Substitutions in a minibinder against inositol-1-monophosphatase

The binder covers a patch of inositol-1-monophosphatase from Geovibrionaceae made up of a largely hydrophobic helix face, neighbouring strands, and loops that carry phenylalanines and arginines. It is a 65-residue minibinder that lays two helices over this surface. All structures and changes in binding described here are computed, and none has been measured.

Target sequence: MITKIEKAVRKAGEHLLDGFNGIKEVSFKGKIDLVTQYDVAVEKILMEELSFLTPEYSFVAEETANEKSDNNKVIYIDPIDGTTNFVHGFPFCCISVGVYDKTEGLCGVVYNPVMGEMYKAEKGGGAYLNDERISASIKSDLSDCLIATGFPCGDNYSTTPEMLIILGRILAETRGIRRAGSAALDLCYTAKGVFDAFYEFNLSPWDIAAGKIIAIESGAKVTGLEISESADLYEKFILSSSTPLHSKIHKLIFS

Starting binder sequence: GMDPMTAALIEQIENDLQILRRERAKLSDGDGEERRYIEELEELAIRLIALSAQKDAEYRALMAQ

Predicted complex (target, then binder):
């Protein structure tokens, strides 16, 4: 029931927004401690409000997911996607909730409470931003396109040589690259045609789950390493783009 | 000025450039092949910073029309 999920996400988003507004008043060390506390608090609110889906569905979430579920029916939660942005006061951060049966995405919600953007989709129902229908780009010419990407956070801050080479290929052929700092929102921005493609390596399933559903329902193509198959949430690579562009971008990345 | 998401990309590449320079500084005189490889990556990073800024300026000029 997407209506109940949206309500849960909006309630949890009030906490995220409170944290975003309050974080600028603490020292940098205090900001790291504070964002960790808000991650846990937002996740707890979501699990409480979404408990009506249990025990049929099991949670897989960033902060409490020490064990992967053996259940085919899973709710994927990222309580704050874009935590570096959150810490620095850049308003590109969100809550992400995706509901799956095996590999099938049933519904997804991505909510940026700072910018007031509620993205949602149900399988077969189309994609929406604040209850208005959205669609992915239909561009097919690389030279007209904006491309989003991101980089791993945490212990591995450096871009690999391969990633630098890929950046060069993309930059040479397109209008440019955007590093926005939230994979879930990058997928949503692809879903509303602001970005023409998004690619990233080594994402976790909770980063992708909701945004993938929203992007697919908007008419975007979303694949992993194999261009002919829909992306698995546990793959090491994801590409979302306008459908006409997809094979061109894939070839450019892996050439 | 520059789009914040382009600035974030450039900042990432600048950080990578600093890391590459530190790695090159650790090499001894006998590491010629590795030194050349790192120097090529440094040159690529420098070009990508410039190209990212150029593409952003072109896009901003286009959107201003």
């Amino acid at each position: 029931m997407i209506t109940k999920i949206e309500k849960a996400v909006r309630k949890a988003g009030e906490h995220l927004l409170d944290g975003f507004n309050g974080i600028k008043e603490v020292s940098f060390k205090g900001k790291i401690d504070l964002v960790t506390q808000y991650d846990v608090a937002v996740e707890k609110i979501l699990m409480e409000e979404l408990s009506f889906l249990t025990p049929e569905y099991s949670f897989v979430a960033e902060e409490t997911a020490n064990e992967k579920s053996d259940n085919n029916k899973v709710i994927y939660i990222d309580p704050i996607d874009g935590t570096t942005n959150f810490v620095h006061g850049f308003p590109f951060c969100c809550i992400s909730v995706g509901v799956y049966d095996k590999t099938e995405g049933l519904c997804g919600v991505v909510y940026n409470p700072v910018m007031g953007e509620m993205y949602k989709a149900e399988k077969g129902g189309g994609a929406y931003l604040n209850d208005e229908r959205i669609s992915a780009s239909i561009k097919s010419d690389l030279s007209d396109c904006l491309i989003a990407t991101g980089f791993p956070c945490g212990d591995n801050y450096s871009t690999t040589p391969e990633m630098l080479i890929i950046l060069g290929r993309i930059l040479a052929e397109t209008r440019g690259i955007r590093r926005a700092g939230s994979a879930a929102l990058d997928l949503c921005y692809t879903a509303k045609g602001v970005f023409d493609a998004f690619y990233e390596f080594n994402l976790s399933p909770w980063d992708i789950a909701a945004g993938k559903i929203i992007a697919i329902e908007s008419g975007a193509k979303v694949t992993g390493l194999e261009i002919s198959e829909s992306a698995d949430l546990y793959e090491k690579f994801i590409l979302s783009s306008s459908t006409p562009l997809h094979s061109k971008i894939h070839k450019l990345i892996f050439s | 000025g520059m789009d914040p998401m382009t600035a974030a990309l450039i900042e990432q590449i600048e950080n990578d450039l600093q890391i590459l320079r530190r790695e090159r500084a650790k090499l001894s005189d006998g590491d010629g092949e590795e030194r050349r490889y790192i120097e090529e990556l440094e040159e690529l990073a420098i070009r990508l910073i410039a190209l990212s800024a150029q593409k952003d300026a072109e896009y901003r000029a286009l959107m201003a029309q």

In the starting model, the binder's first helix runs from Met5, among the target's Phe92, Arg178, Arg179 and Ala180, to Ile19, beside the target's Ser158. The second helix sets Leu41, Leu44, Leu48 and Leu51 along the target helix spanning Pro161 to Leu171. Each mutant carries one substitution in the binder and is compared with the template, meaning the best design up to that point.

Y59W, late in the second helix, makes predicted affinity fall sharply. The binder's Tyr59 lies against the target's Leu146 and Arg175. Tryptophan keeps Arg175 but loses Leu146, and the binder's Lys55 also parts from Arg175. New contacts in the first helix, including a hydrogen bond from Gln12 to the target's Arg179, do not compensate. The larger ring probably cannot settle where tyrosine does.

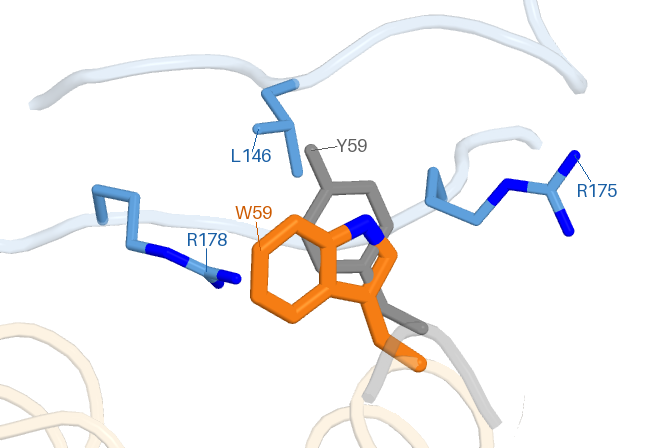
Y59W near the target's Leu146, Arg175 and Arg178, with the old side chain in gray, the new one in orange and target residues in blue. Throughout, dashed lines are the polar contacts of just the one model drawn; the text follows the consensus of the predictions, so the two can differ.

With L48I, predicted affinity is essentially unchanged. Leu48, midway along the second helix, meets the target's Leu164, Leu167, Gly168 and Leu171. Isoleucine reaches all but Leu167, while the binder's Ile13 picks up Leu164. A hydrophobic side chain of the same size appears to serve equally well, so the template keeps leucine.

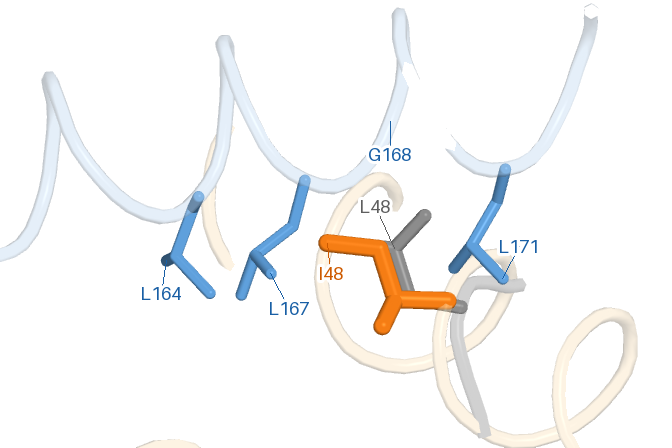
L48I with the target's Leu164, Leu167, Gly168 and Leu171.

Q12M gives a better predicted binder. Gln12, in the first helix, rests against the target's Phe151, and methionine holds that contact while extending to Arg179. A flexible, nonpolar chain plausibly suits an aromatic ring and the aliphatic stem of an arginine better than an amide does. Further along, the binder's Asp16 now meets the target's Leu164, Ile19 meets Tyr157, and Arg22 forms a salt bridge with Asp155. This mutant becomes the template.

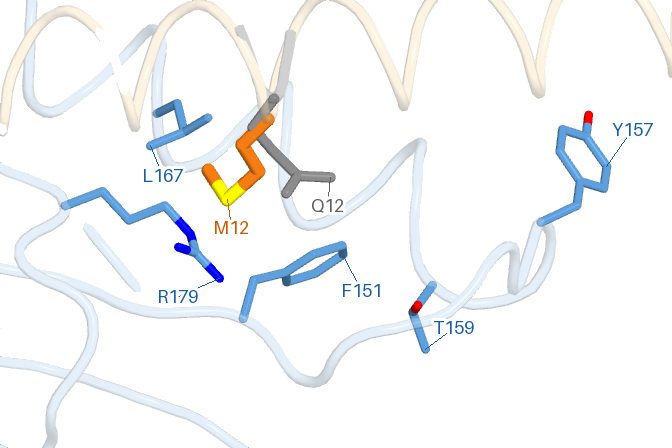
Q12M with the target's Phe151, Tyr157, Thr159, Leu167 and Arg179.

Predicted affinity falls steeply with M5Y. Near the start of the first helix, Met5 nestles among the target's Phe92, Arg178, Arg179, Ala180 and Phe195, and its backbone hydrogen-bonds to that of Arg179. The tyrosine mutant cannot be placed reliably on the target, so there are no new contacts to compare. A likely reason is that a rigid ring does not fit a recess that methionine can bend into.

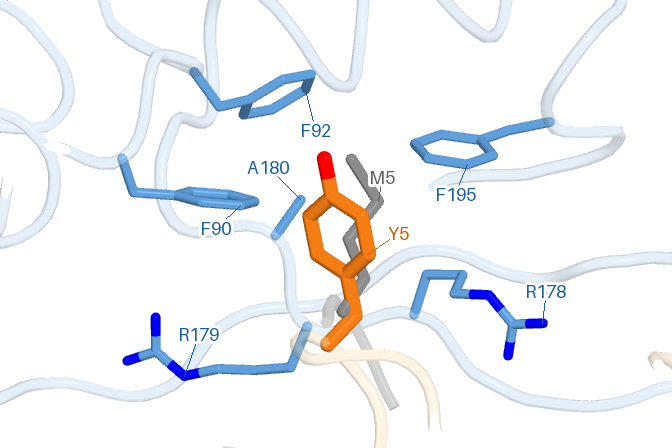
M5Y with the target's Phe90, Phe92, Arg178, Arg179, Ala180 and Phe195.

N15H is neither a better nor a poorer predicted binder. Asn15, in the first helix, only grazes the target's Gly154, whereas histidine makes a hydrogen bond to Asp155. A bond at the edge of an interface may gain little over the bonds both groups could make with water. Asparagine stays.

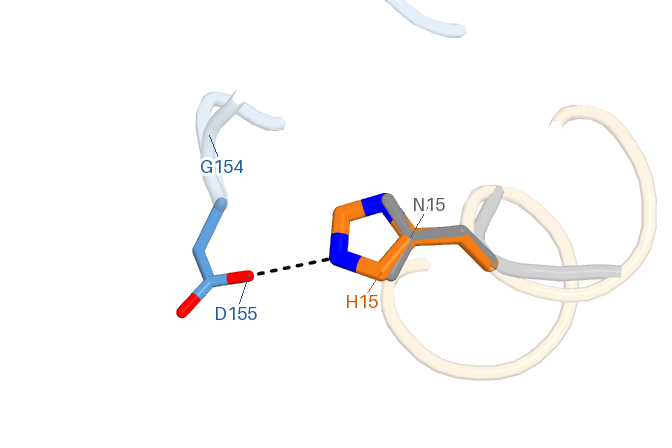
N15H beside the target's Gly154 and Asp155.

L62T lowers predicted affinity. Leu62, near the binder's C-terminus, leans on the target's Arg175, which the shorter threonine hardly reaches. Less nonpolar cover for the arginine may be the cost, along with threonine's weaker preference for helices.

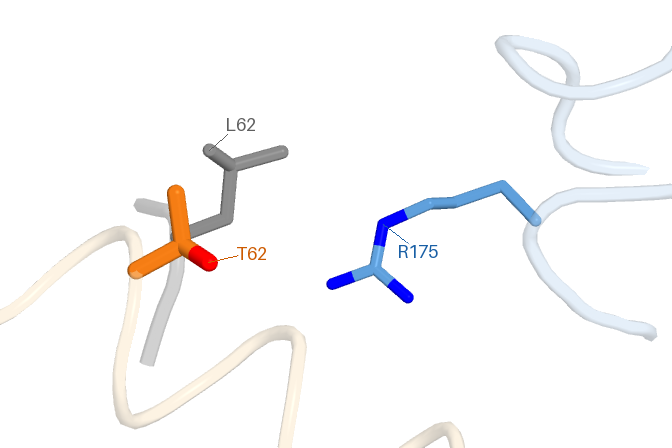
L62T beside the target's Arg175.

D3N leaves predicted affinity about where it was. Asp3, in the loop before the first helix, forms a salt bridge with the target's Arg178, and neutral asparagine retains only a faint contact. The distant bridge between the binder's Arg22 and the target's Asp155 also disappears. Neither charge pair seems essential in this mutant, though the template keeps Asp3.

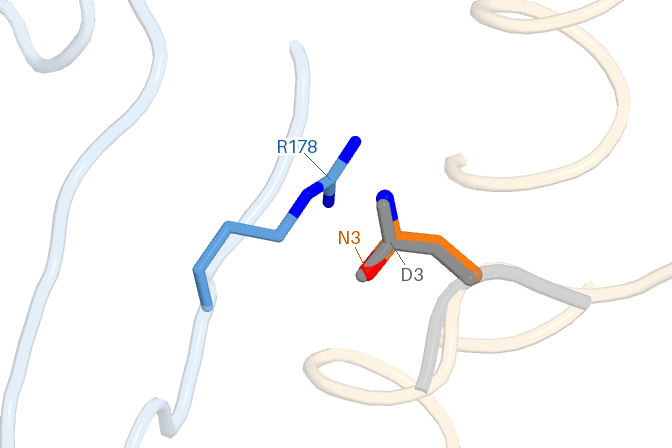
D3N beside the target's Arg178.

The L48D mutant is a poorer predicted binder. Of the target residues around Leu48, aspartate keeps Leu171 and gives up Leu164, Leu167 and Gly168. The first helix adjusts too: Ala8 leaves the target's Arg179, and Asp16 trades Thr160 and Leu164 for Ser158 and a hydrogen bond to the Thr159 backbone. Since isoleucine is tolerated, the trouble is probably a short, charged group on a hydrophobic surface.

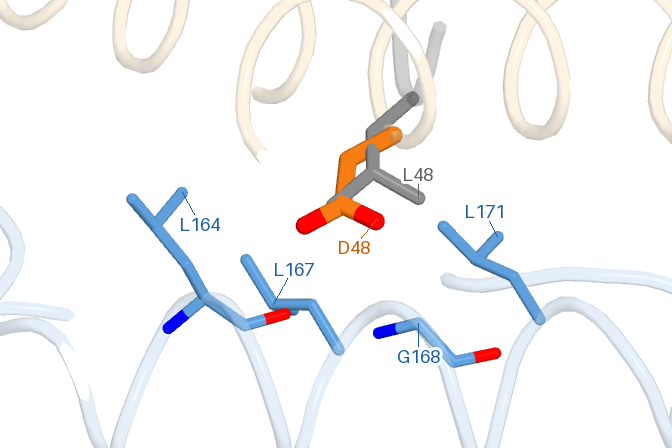
L48D with the target's Leu164, Leu167, Gly168 and Leu171.

L44V brings a large fall in predicted affinity. Leu44, one turn before Leu48, sits against the target's Leu164 and Ile165. With valine, the model finds no dependable arrangement of the complex. Valine is shorter and branches next to the backbone, and either feature could disturb the fit.

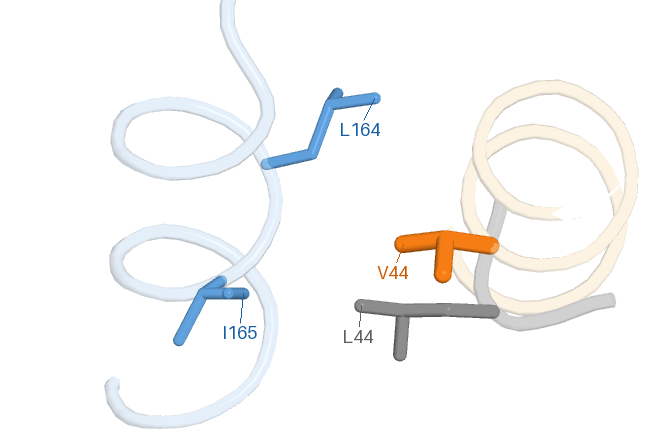
L44V with the target's Leu164 and Ile165.

For L44I, predicted affinity again falls a long way. Isoleucine matches leucine in size, yet the binder's position is once more too uncertain to show what becomes of the contacts with the target's Leu164 and Ile165. This points to shape more than volume. Valine and isoleucine both branch at the beta carbon, which position 44 appears to reject even though position 48 accepts it.

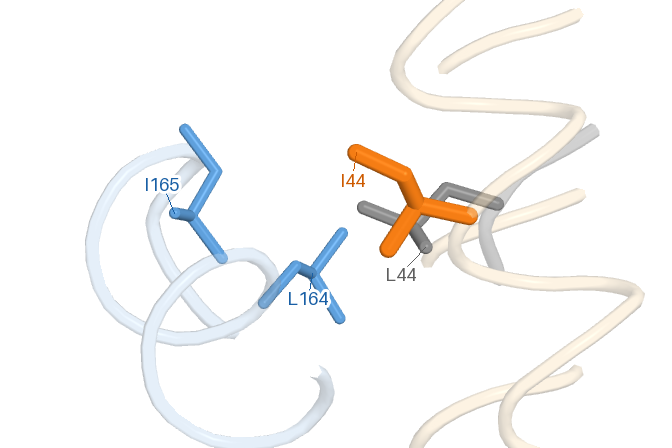
L44I with the target's Leu164 and Ile165.

Y59I makes a poorer predicted binder. Like tryptophan, isoleucine stays against the target's Arg175 but misses Leu146. The binder's Lys55 again loses Arg175, this time gaining a contact with Leu171. As a larger and a smaller residue share these losses, tyrosine's particular length and flat shape seem to be what bridges Leu146 and Arg175.

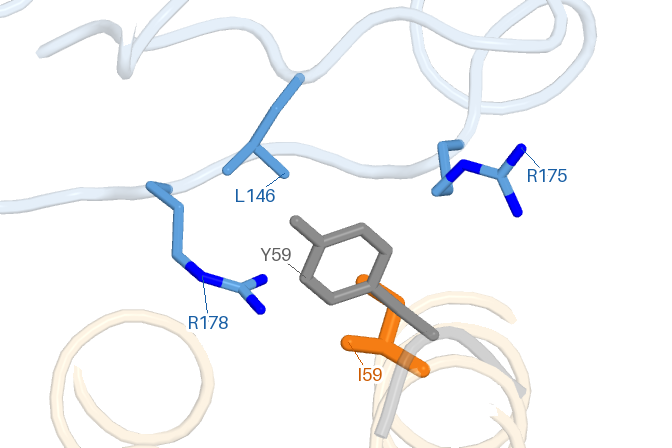
Y59I near the target's Leu146, Arg175 and Arg178.

Predicted affinity falls with L44F, though less than with valine or isoleucine. Phenylalanine meets the target's Leu164 and Ile165 just as leucine does, so the local contacts do not explain the result. In the first helix, Asp16 moves from the target's Thr160 and Leu164 toward Ser158 and Thr159, and Ile19 loses Asp155. The ring avoids beta branching, but its bulk may nudge the binder out of place.

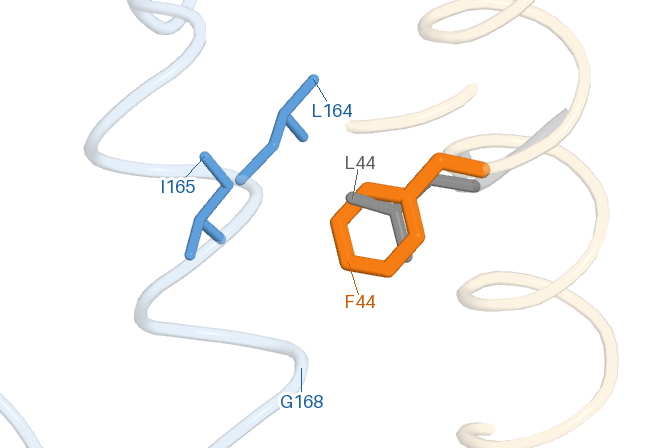
L44F with the target's Leu164, Ile165 and Gly168.

R22I, toward the end of the first helix, reduces predicted affinity. Arg22 pairs with the target's Asp155, while isoleucine finds no lasting partner. The binder's Ile19 also loses Asp155, and Asp16 leaves Thr160 and Leu164 to hydrogen-bond with Thr159. Because the same salt bridge vanishes without penalty in D3N, the wider shift along this loop may matter as much as the lost charge.

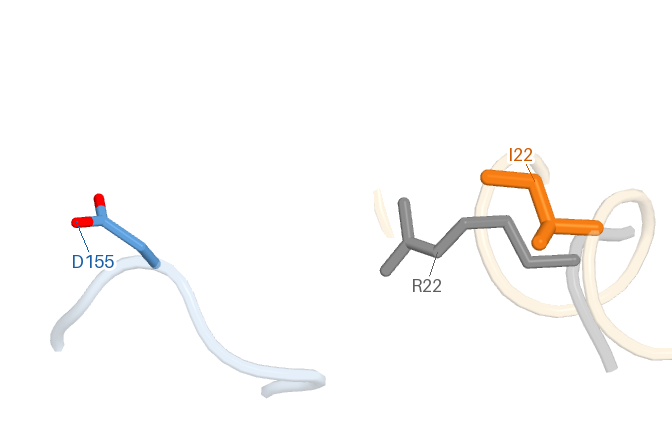
R22I beside the target's Asp155.

E23D also yields a poorer predicted binder. The binder's Glu23 lies along the target's Tyr157, and aspartate, with the same charge but one methylene fewer, makes no consistent contact. Asp16 again slides toward the target's Ser158 and Thr159, and Ile19 loses Asp155. Side-chain length seems to count here, perhaps helped by glutamate's greater ease in a helix.

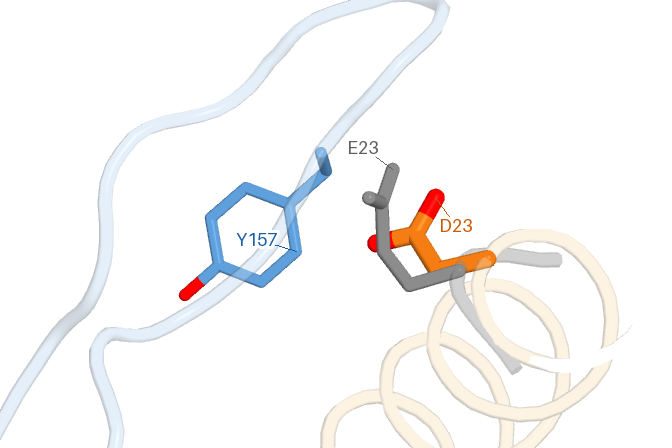
E23D beside the target's Tyr157.

M12W produces no clear change in predicted affinity. Tryptophan keeps methionine's contacts with the target's Phe151 and Arg179 and adds Met163, Leu164 and Leu167. The site evidently has room for a large hydrophobic residue, but the contacts do not explain why the wider coverage earns nothing. Methionine remains in the template.

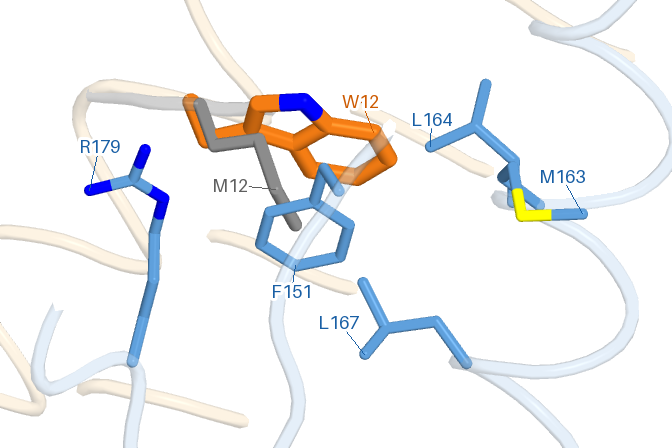
M12W with the target's Phe151, Met163, Leu164, Leu167 and Arg179.

With D16A, predicted affinity rises. In the template, the binder's Asp16 presses against the target's Thr160 and Leu164 without a hydrogen bond. Alanine keeps only Leu164, and Met12, a turn earlier, gains the target's Met163. Removing a carboxylate from beside a leucine probably spares the cost of stripping away its water, and alanine also favors the helix. The substitution is carried forward.

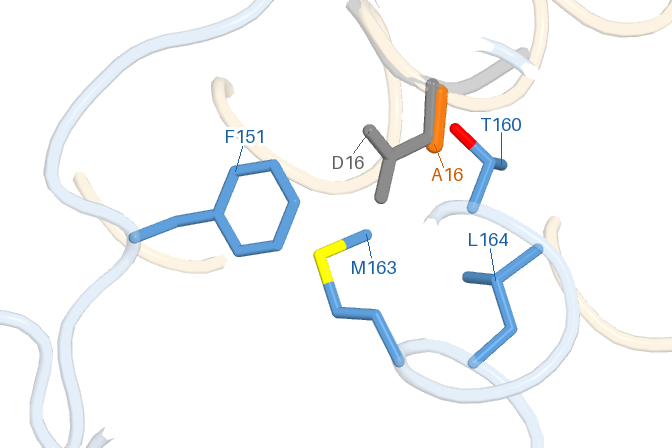
D16A with the target's Phe151, Thr160, Met163 and Leu164.

The best design overall combines Q12M and D16A. It is a much better predicted binder than the starting sequence, and its interface is modelled with confidence.

Final binder sequence: GMDPMTAALIEMIENALQILRRERAKLSDGDGEERRYIEELEELAIRLIALSAQKDAEYRALMAQ

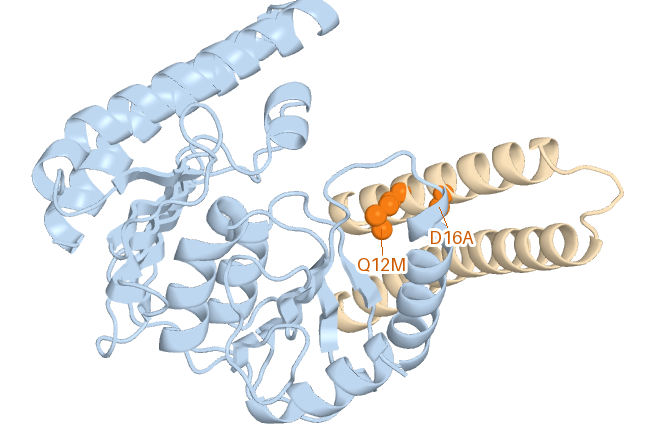
The final complex, with the target in pale blue, the binder in pale orange and the side chains changed by Q12M and D16A as orange spheres.

The predictions favor a continuous nonpolar face against the target's Phe151, Met163, Leu164, Ile165 and Leu167. On the binder, that means methionine or tryptophan at position 12, a small uncharged alanine at 16, leucine at 44, and leucine or isoleucine at 48. Beyond this core, they favor flexible Met5 in the recess by the target's Phe92 and Arg179, Tyr59 across Leu146 and Arg175, and leucine over threonine at 62. The long side chains of the binder's Arg22 and Glu23 are preferred for reaching the target's Asp155 and Tyr157, while the polar swaps at positions 3 and 15 make little difference.

The changes to avoid, by the same predictions, are acidic residues against the hydrophobic helix, beta branching or an aromatic ring at 44, tyrosine at 5, and tryptophan or isoleucine at 59. Fitting each side chain to its site appears to matter more than adding contacts.